# Editing a nanobody against a bacterial PepSY domain protein

The surface this nanobody covered on its target, a bacterial PepSY domain-containing protein, ran from a helix across a short loop to the edge of a β-strand. It mixed charged side chains, aromatic rings and exposed backbone.

Target sequence: MTVTVLEAVEDMLRSTYQQGKWTDGQRFFVQVRAYLGSQVHIRLHNMETGVTYDRLYDLSTGQVVAEHERASR

Starting nanobody: QVQLQESGGGSVQAGGSLTLSCAASGYTGSIRLMGWFRQAPGKENEGVAAIIRRTGRPTYADSVKGRFTISRDNAKDTVYLRMNSLKPEDTAIYYCASITLDLIRLLVSSYWGQGTQVTVSS

Folding the sequences together gives this model.
């Protein structure tokens, strides 16, 4: 099933919400990069801590292909 | 700014039911997700349920699946949490929370309400 970039961002927001990654007043900067084919990389960058949550989505299936959490200085 | 007003908390006996509501106001962007967290004394916050505003798609913590139902009324900017088959371990302060997305700034922000107490006695 195909999904849009916006649908993938919303799924990532839902997932991080369920994982307890949000607190009151928390802000994330969203970065999106599309690759050839159907893959998109979405990064949520925590503006307070510098931590990033990264996912690679396959828009043709709506599935998460890879994901990573990285502490950033 | 987004303001979230919870209501519907209270005390019930085990096996009872309650419905929480949360009305959003003051928002100017695009609310993408609303939901509920809870915090019991001495425990970390637990995400209970969330609903995607655009689609109405719900998600639930495993501990509440089959007992709790989240729903929305977009015309009233309100979400509801219907809690059935309540157990003493459901006792907590329940916070409504929203996530907004600003597509121009590419900024996602979280706002929480003040919380409403739910107490379940055996």
């Amino acid at each position: 099933m195909t999904v849009t970039v916006l649908e993938a961002v919303e799924d990532m927001l839902r997932s991080t919400y369920q994982q307890g990654k949000w607190t009151d007043g928390q802000r994330f900067f969203v970065q999106v990069r599309a690759y050839l084919g159907s893959q998109v990389h979405i990064r949520l960058h925590n503006m307070e801590t510098g931590v990033t949550y990264d996912r690679l989505y396959d828009l043709s299936t709506g599935q998460v292909v890879a994901e990573h959490e990285r502490a950033s200085r | 700014q987004v303001q979230l007003q919870e209501s519907g908390g209270g005390s019930v006996q085990a096996g009872g039911s309650l419905t929480l509501s949360c009305a959003a106001s003051g928002y100017t962007g695009s609310i993408r997700l609303m939901g509920w967290f809870r915090q019991a004394p001495g425990k970390e916050n637990e995400g209970v349920a969330a609903i995607i505003r655009r689609t109405g798609r719900p998600t639930y913590a495993d501990s509440v699946k089959g007992r709790f139902t989240i729903s929305r009324d977009n015309a009233k900017d309100t979400v509801y949490l219907r809690m059935n088959s309540l157990k003493p371990e459901d006792t907590a302060i329940y916070y409504c929370a929203s996530i907004t997305l600003d597509l121009i700034r590419l900024l996602v922000s979280s706002y929480w309400g003040q919380g409403t107490q739910v107490t379940v006695s055996s």

All structures and binding outcomes here came from computation, and none was measured. Numbering runs sequentially along each chain, without an antibody scheme.

At the start, the nanobody's CDR1, CDR2 and nearby framework covered the target's helix from Glu7 to Gln18, surrounding its Tyr17. CDR3 packed against the target's Trp22 and hydrogen-bonded to its backbone between Gly25 and Val30. Each mutant was built from the best design so far, the current lead, and compared with it.

## Glutamine at 32, valine at 99, arginine at 107

For glutamine in place of Arg32, valine in place of Ile99 and arginine in place of Leu107, predicted binding was much lower. The mutant had no reliable pose. In CDR1, Arg32 had formed a salt bridge with the target's Glu10, which neutral glutamine cannot do. In CDR3, Ile99 had packed against the target's Leu13, Tyr17 and Trp22, and Leu107 against its Arg27 and Met47. Any of the edits could have been responsible.

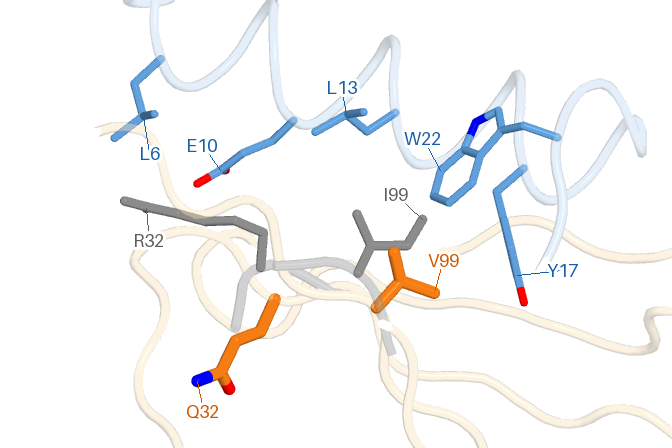
Valine in place of Ile99 and glutamine in place of Arg32 near the target's Glu10, Leu13, Tyr17 and Trp22, with old side chains gray, new ones orange and target residues blue. In every panel, a dashed line is a polar contact in that particular model; a bond that most other predictions lack is treated as absent in the text.

## Glycine at 110

Consider glycine in place of Ser110, which improved predicted binding and gave a new lead. This CDR3 position stopped packing against the target's Trp22 but kept its backbone hydrogen bonds to Gly25 and Gln26. The binder's Val108 gained contact with the target's Phe28, and backbone bonds to the helix rearranged. Glycine's flexibility may have let the loop settle against the strand.

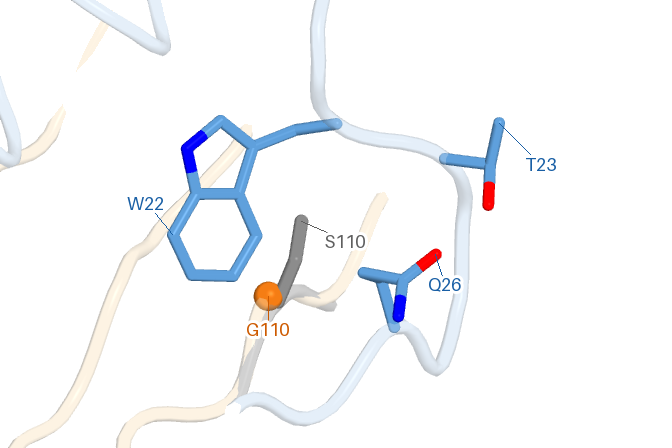
Glycine in place of Ser110, with the target's Trp22, Thr23 and Gln26.

## Histidine at 54

Against the current lead, histidine in place of Arg54 was predicted to make a much poorer binder. The CDR2 arginine had formed salt bridges with the target's Glu7 and Glu10. Shorter and mostly neutral, histidine probably could not replace them, and no dependable pose emerged.

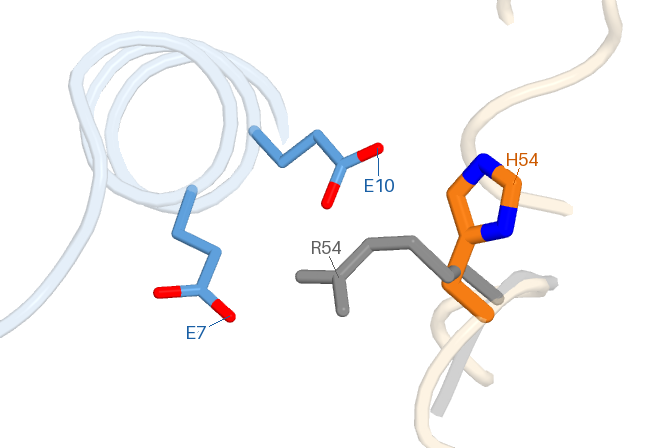
Histidine in place of Arg54, with the target's Glu7 and Glu10.

## Tyrosine at 33, isoleucine at 105, leucine at 110

With tyrosine in place of Leu33, isoleucine in place of Arg105 and leucine in place of Gly110, the predicted change in binding was a large decrease. Leu33 in CDR1 had rested on the target's Arg14 and Tyr17, while Arg105 in CDR3 only grazed its Phe29. Extra bulk at 33 or 110 may have crowded the interface, but the mutant could not be placed with confidence.

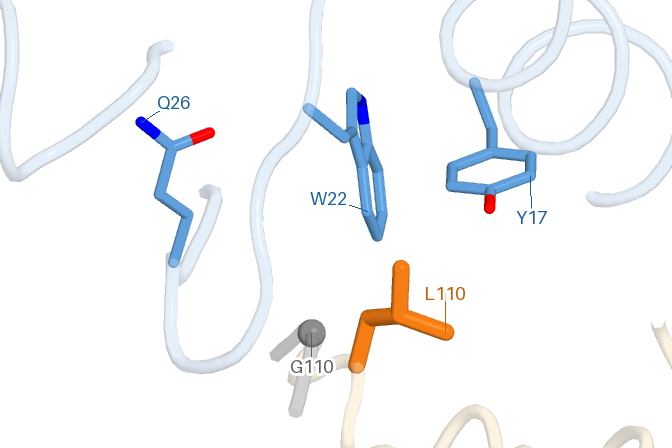
Leucine in place of Gly110, with the target's Tyr17, Trp22 and Gln26.

## Tryptophan at 99, histidine at 109

For tryptophan in place of Ile99 and histidine in place of Ser109, both in CDR3, modelled binding was far lower. Tryptophan still touched the target's Tyr17 and Trp22 but lost Leu13. Histidine packed against the target's Arg27, which serine had only brushed, while the binder's Val108 lost the target's Val30. The large ring may have wedged the loop away, though neither edit was tested alone.

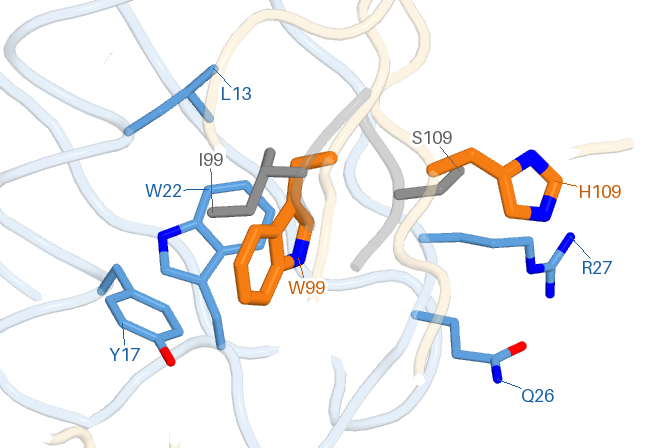
Tryptophan in place of Ile99 and histidine in place of Ser109, with the target's Leu13, Tyr17, Trp22 and Arg27.

## Leucine at 35

Consider leucine in place of Gly35, which sharply worsened predicted binding and left the pose uncertain. This CDR1 glycine had made only faint contact with the target's Tyr17. Its value probably lay in leaving room for that ring.

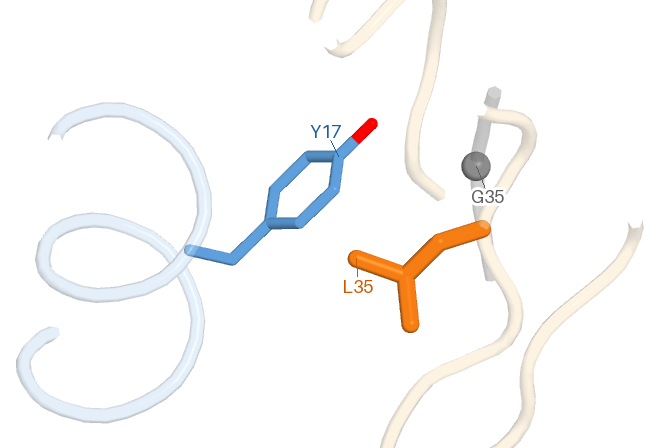
Leucine in place of Gly35, with the target's Tyr17.

## Glutamate at 109, threonine at 111

Against the current lead, glutamate in place of Ser109 and threonine in place of Tyr111 were predicted to make a better binder, and both were kept. Glutamate packed against the target's Arg27, a plausible charge match. Next along in CDR3, Tyr111 had lain on the target's Gly25, whereas threonine only skimmed Asp24. The gain, which cannot be assigned to either edit, came despite the binder's Arg32 losing its salt bridge to the target's Glu10.

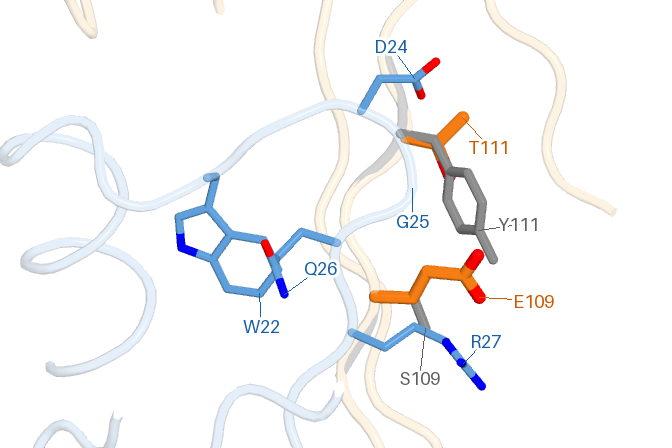
Glutamate in place of Ser109 and threonine in place of Tyr111, with the target's Asp24, Gly25 and Arg27.

## Isoleucine at 54

With isoleucine in place of Arg54, the computed change in binding was a steep drop. The salt bridges to the target's Glu7 and Glu10 vanished, and isoleucine hardly reached Glu10. The binder's Arg32 regained its bridge to that glutamate, but in this setting little else seemed to replace the lost contacts.

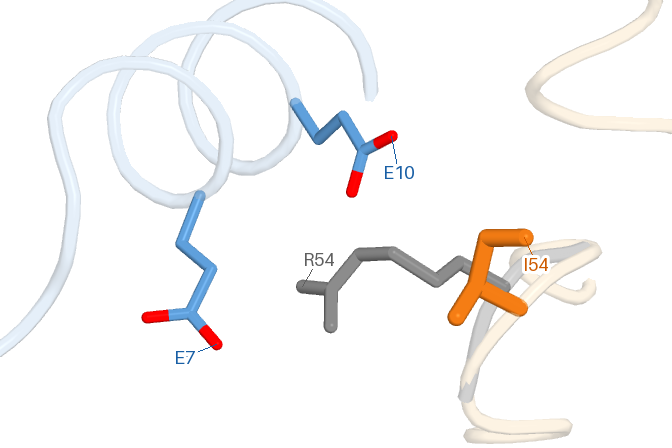
Isoleucine in place of Arg54, with the target's Glu7 and Glu10.

## Serine at 106, lysine at 109, serine at 110

For serine in place of Leu106, lysine in place of Glu109 and serine in place of Gly110, expected binding was much lower, with no trustworthy pose. Leu106 in CDR3 had packed on the target's Phe29 and bonded to the backbone of Val30. The mutant removed that hydrophobic side chain, put a positive charge near the target's Arg27 and undid the helpful glycine, so all three edits were suspects.

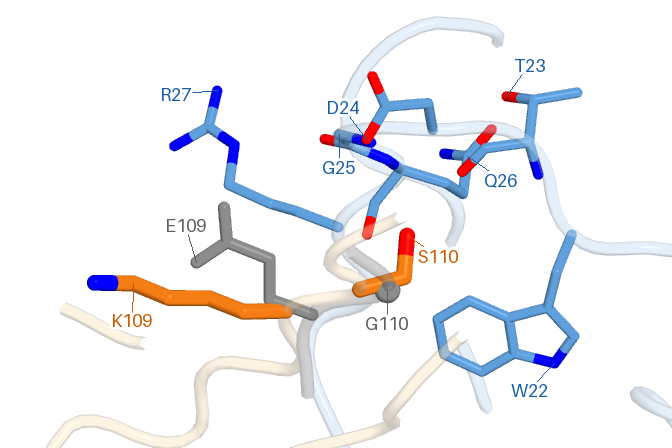
Serine in place of Gly110 and lysine in place of Glu109, laid onto the earlier design's pose beside the target's Trp22 to Arg27.

## Isoleucine at 54, phenylalanine at 107

Consider isoleucine in place of Arg54 with phenylalanine in place of Leu107, which greatly weakened predicted binding. Leu107 had been touching the target's Met47, but no convincing pose showed where the new ring went. Phenylalanine apparently did not make up for losing the arginine's salt bridges.

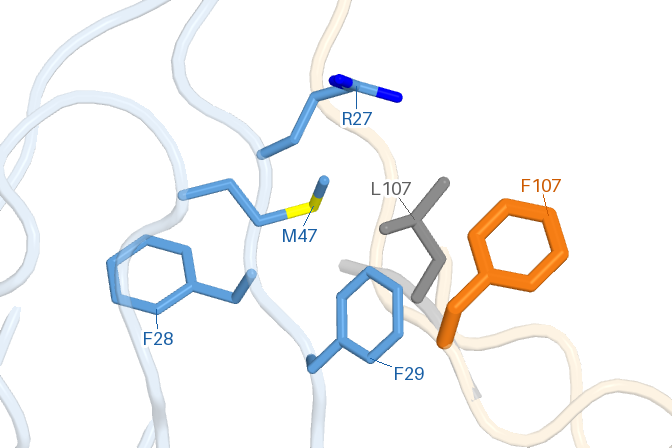
Phenylalanine in place of Leu107, with the target's Arg27, Phe29 and Met47.

## Isoleucine at 54, aspartate at 57, phenylalanine at 107

Against the current lead, isoleucine in place of Arg54, aspartate in place of Arg57 and phenylalanine in place of Leu107 were predicted to make a better binder. All three were carried forward. Isoleucine now packed against the target's Leu6, Glu7 and Glu10, with a backbone hydrogen bond to Glu10, and the binder's Arg32 bridged to Glu10 again. Phenylalanine lay against the target's Arg27 and Phe29, good partners for an aromatic ring.

Only Asp57 separated this mutant from the previous one, so it made the difference in this combination. Neither residue at this CDR2 position touched the target steadily, so direct contacts do not explain why. The charge reversal may have altered how the loop sat.

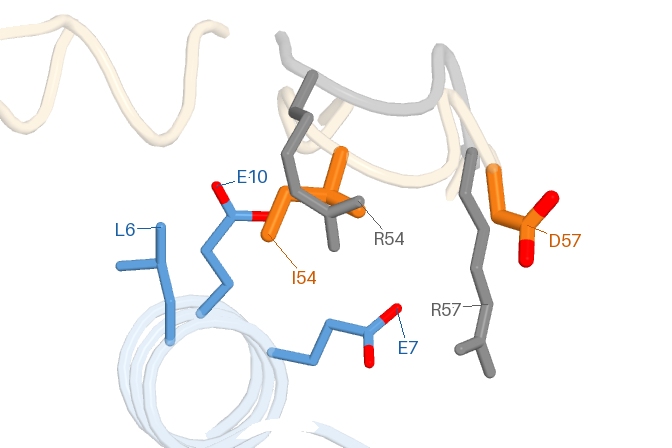
Isoleucine in place of Arg54 and aspartate in place of Arg57, with the target's Leu6, Glu7 and Glu10.

## Lysine at 32, arginine at 107

With lysine in place of Arg32 and arginine in place of Phe107, the predicted change in binding was a large decrease, and the pose was unresolved. Arg32 had packed along the target's Leu6, Glu10 and Leu13, and lysine kept its charge but not its shape. Arginine at 107 replaced a ring with a charge that might repel the target's Arg27. Either could have hurt.

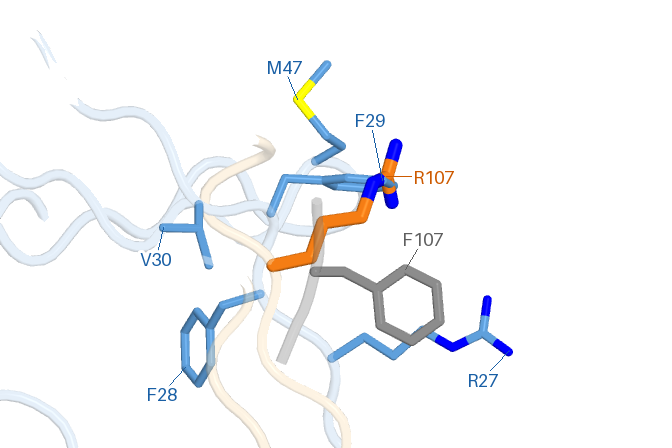
Arginine in place of Phe107, laid onto the earlier design's pose beside the target's Arg27, Phe29 and Met47.

## Lysine at 52, valine at 106

For lysine in place of Ile52 and valine in place of Leu106, modelled binding was far lower, without a credible pose. Ile52 in CDR2 had packed against the target's Glu10 and Arg14, where lysine may have been too long or too close to a like charge. Branched valine may also have disturbed the backbone bond from 106 to the target's Val30.

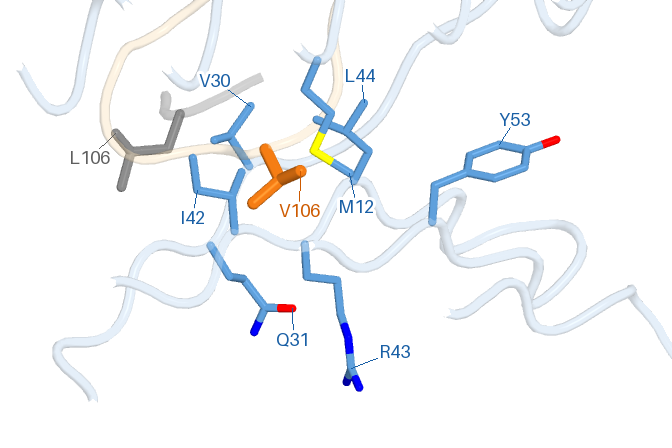
Valine in place of Leu106, laid onto the earlier design's pose near the target's Val30, Gln31 and Leu44.

## Threonine at 52

Consider threonine in place of Ile52, which improved predicted binding and became the current lead. It kept the contacts with the target's Glu10 and Arg14. The binder's Leu33, Phe37 and Thr55 gained contact with the target's Leu13, Tyr17 and Glu7 respectively, although Ile99 lost Tyr17. A smaller, polar side chain may have suited these charged neighbors and let the helix sit closer.

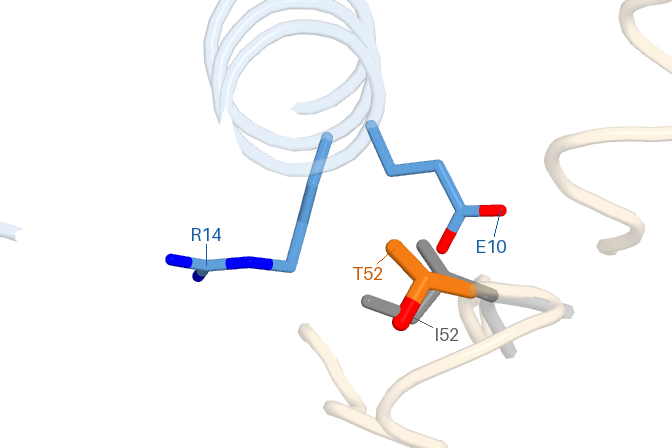
Threonine in place of Ile52, with the target's Glu10 and Arg14.

## Tryptophan at 109

Against the current lead, tryptophan in place of Glu109 was predicted to make a far poorer binder. By now the glutamate formed a salt bridge with the target's Arg27. Tryptophan preserved the packing but not the bridge, suggesting that charge mattered more here than size.

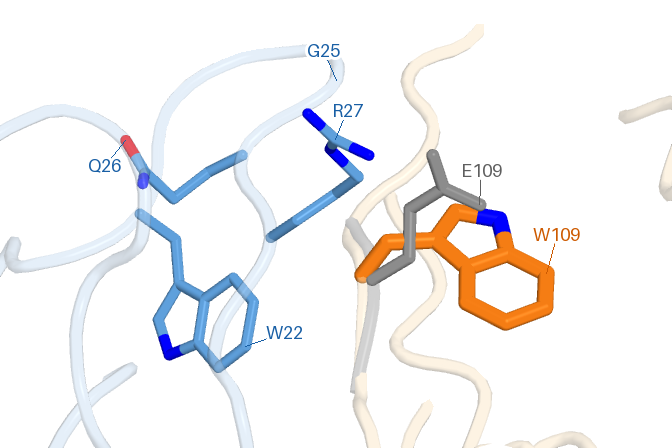
Tryptophan in place of Glu109, with the target's Trp22, Gln26 and Arg27.

## Arginine at 54, tyrosine at 99, serine at 106

With arginine in place of Ile54, tyrosine in place of Ile99 and serine in place of Leu106, the computed change in binding was a large decrease. Arginine recovered a salt bridge to the target's Glu7 but lost the packing on Leu6 and Glu10. Tyrosine, like tryptophan earlier, touched the target's Tyr17 and Trp22 but missed Leu13. Serine kept the backbone bond to the target's Val30 and touched Phe29. The binder's Arg32 also lost the target's Leu6 and Leu13, so a looser fit on the helix may have contributed.

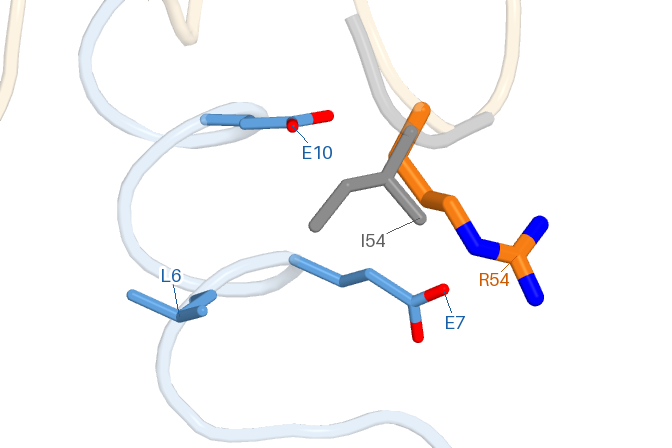
Arginine in place of Ile54, with the target's Leu6, Glu7 and Glu10.

## What this target wants

The best design was the Thr52 mutant, which also carried Ile54, Asp57, Phe107, Glu109, Gly110 and Thr111. It was predicted to bind far better than the start, with a confidently modelled interface.

Final nanobody: QVQLQESGGGSVQAGGSLTLSCAASGYTGSIRLMGWFRQAPGKENEGVAAITRITGDPTYADSVKGRFTISRDNAKDTVYLRMNSLKPEDTAIYYCASITLDLIRLFVEGTWGQGTQVTVSS

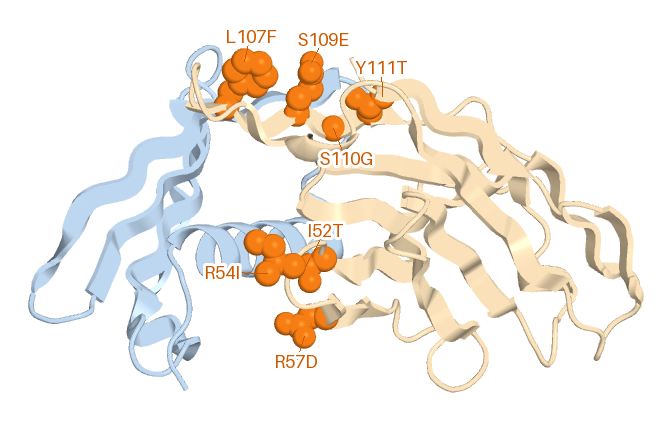
The final complex, with the target pale blue, the binder pale orange and side chains that differ from the start as orange spheres.

Along the target's helix, the predictions favored the binder's Arg32 pairing with Glu10, a small polar residue at 52 beside Glu10 and Arg14, and glycine at 35 leaving room for Tyr17. Isoleucine at 54 paid off only alongside Asp57 and Phe107; without Asp57, arginine did better. Every lead kept the binder's Ile99 against the target's Leu13 and Trp22.

Along the target's loop and strand, the predictions favored backbone hydrogen bonds from binder positions 106, 108, 110 and 112, with flexible glycine at 110. The target's Arg27 was well served by an acid at 109 and a ring at 107. Bulk at 35 and tryptophan at 109 were disfavored on their own. Aromatics at 99 and positive charges at 52, 107 or 109 also look best avoided, though these were tested only alongside other edits.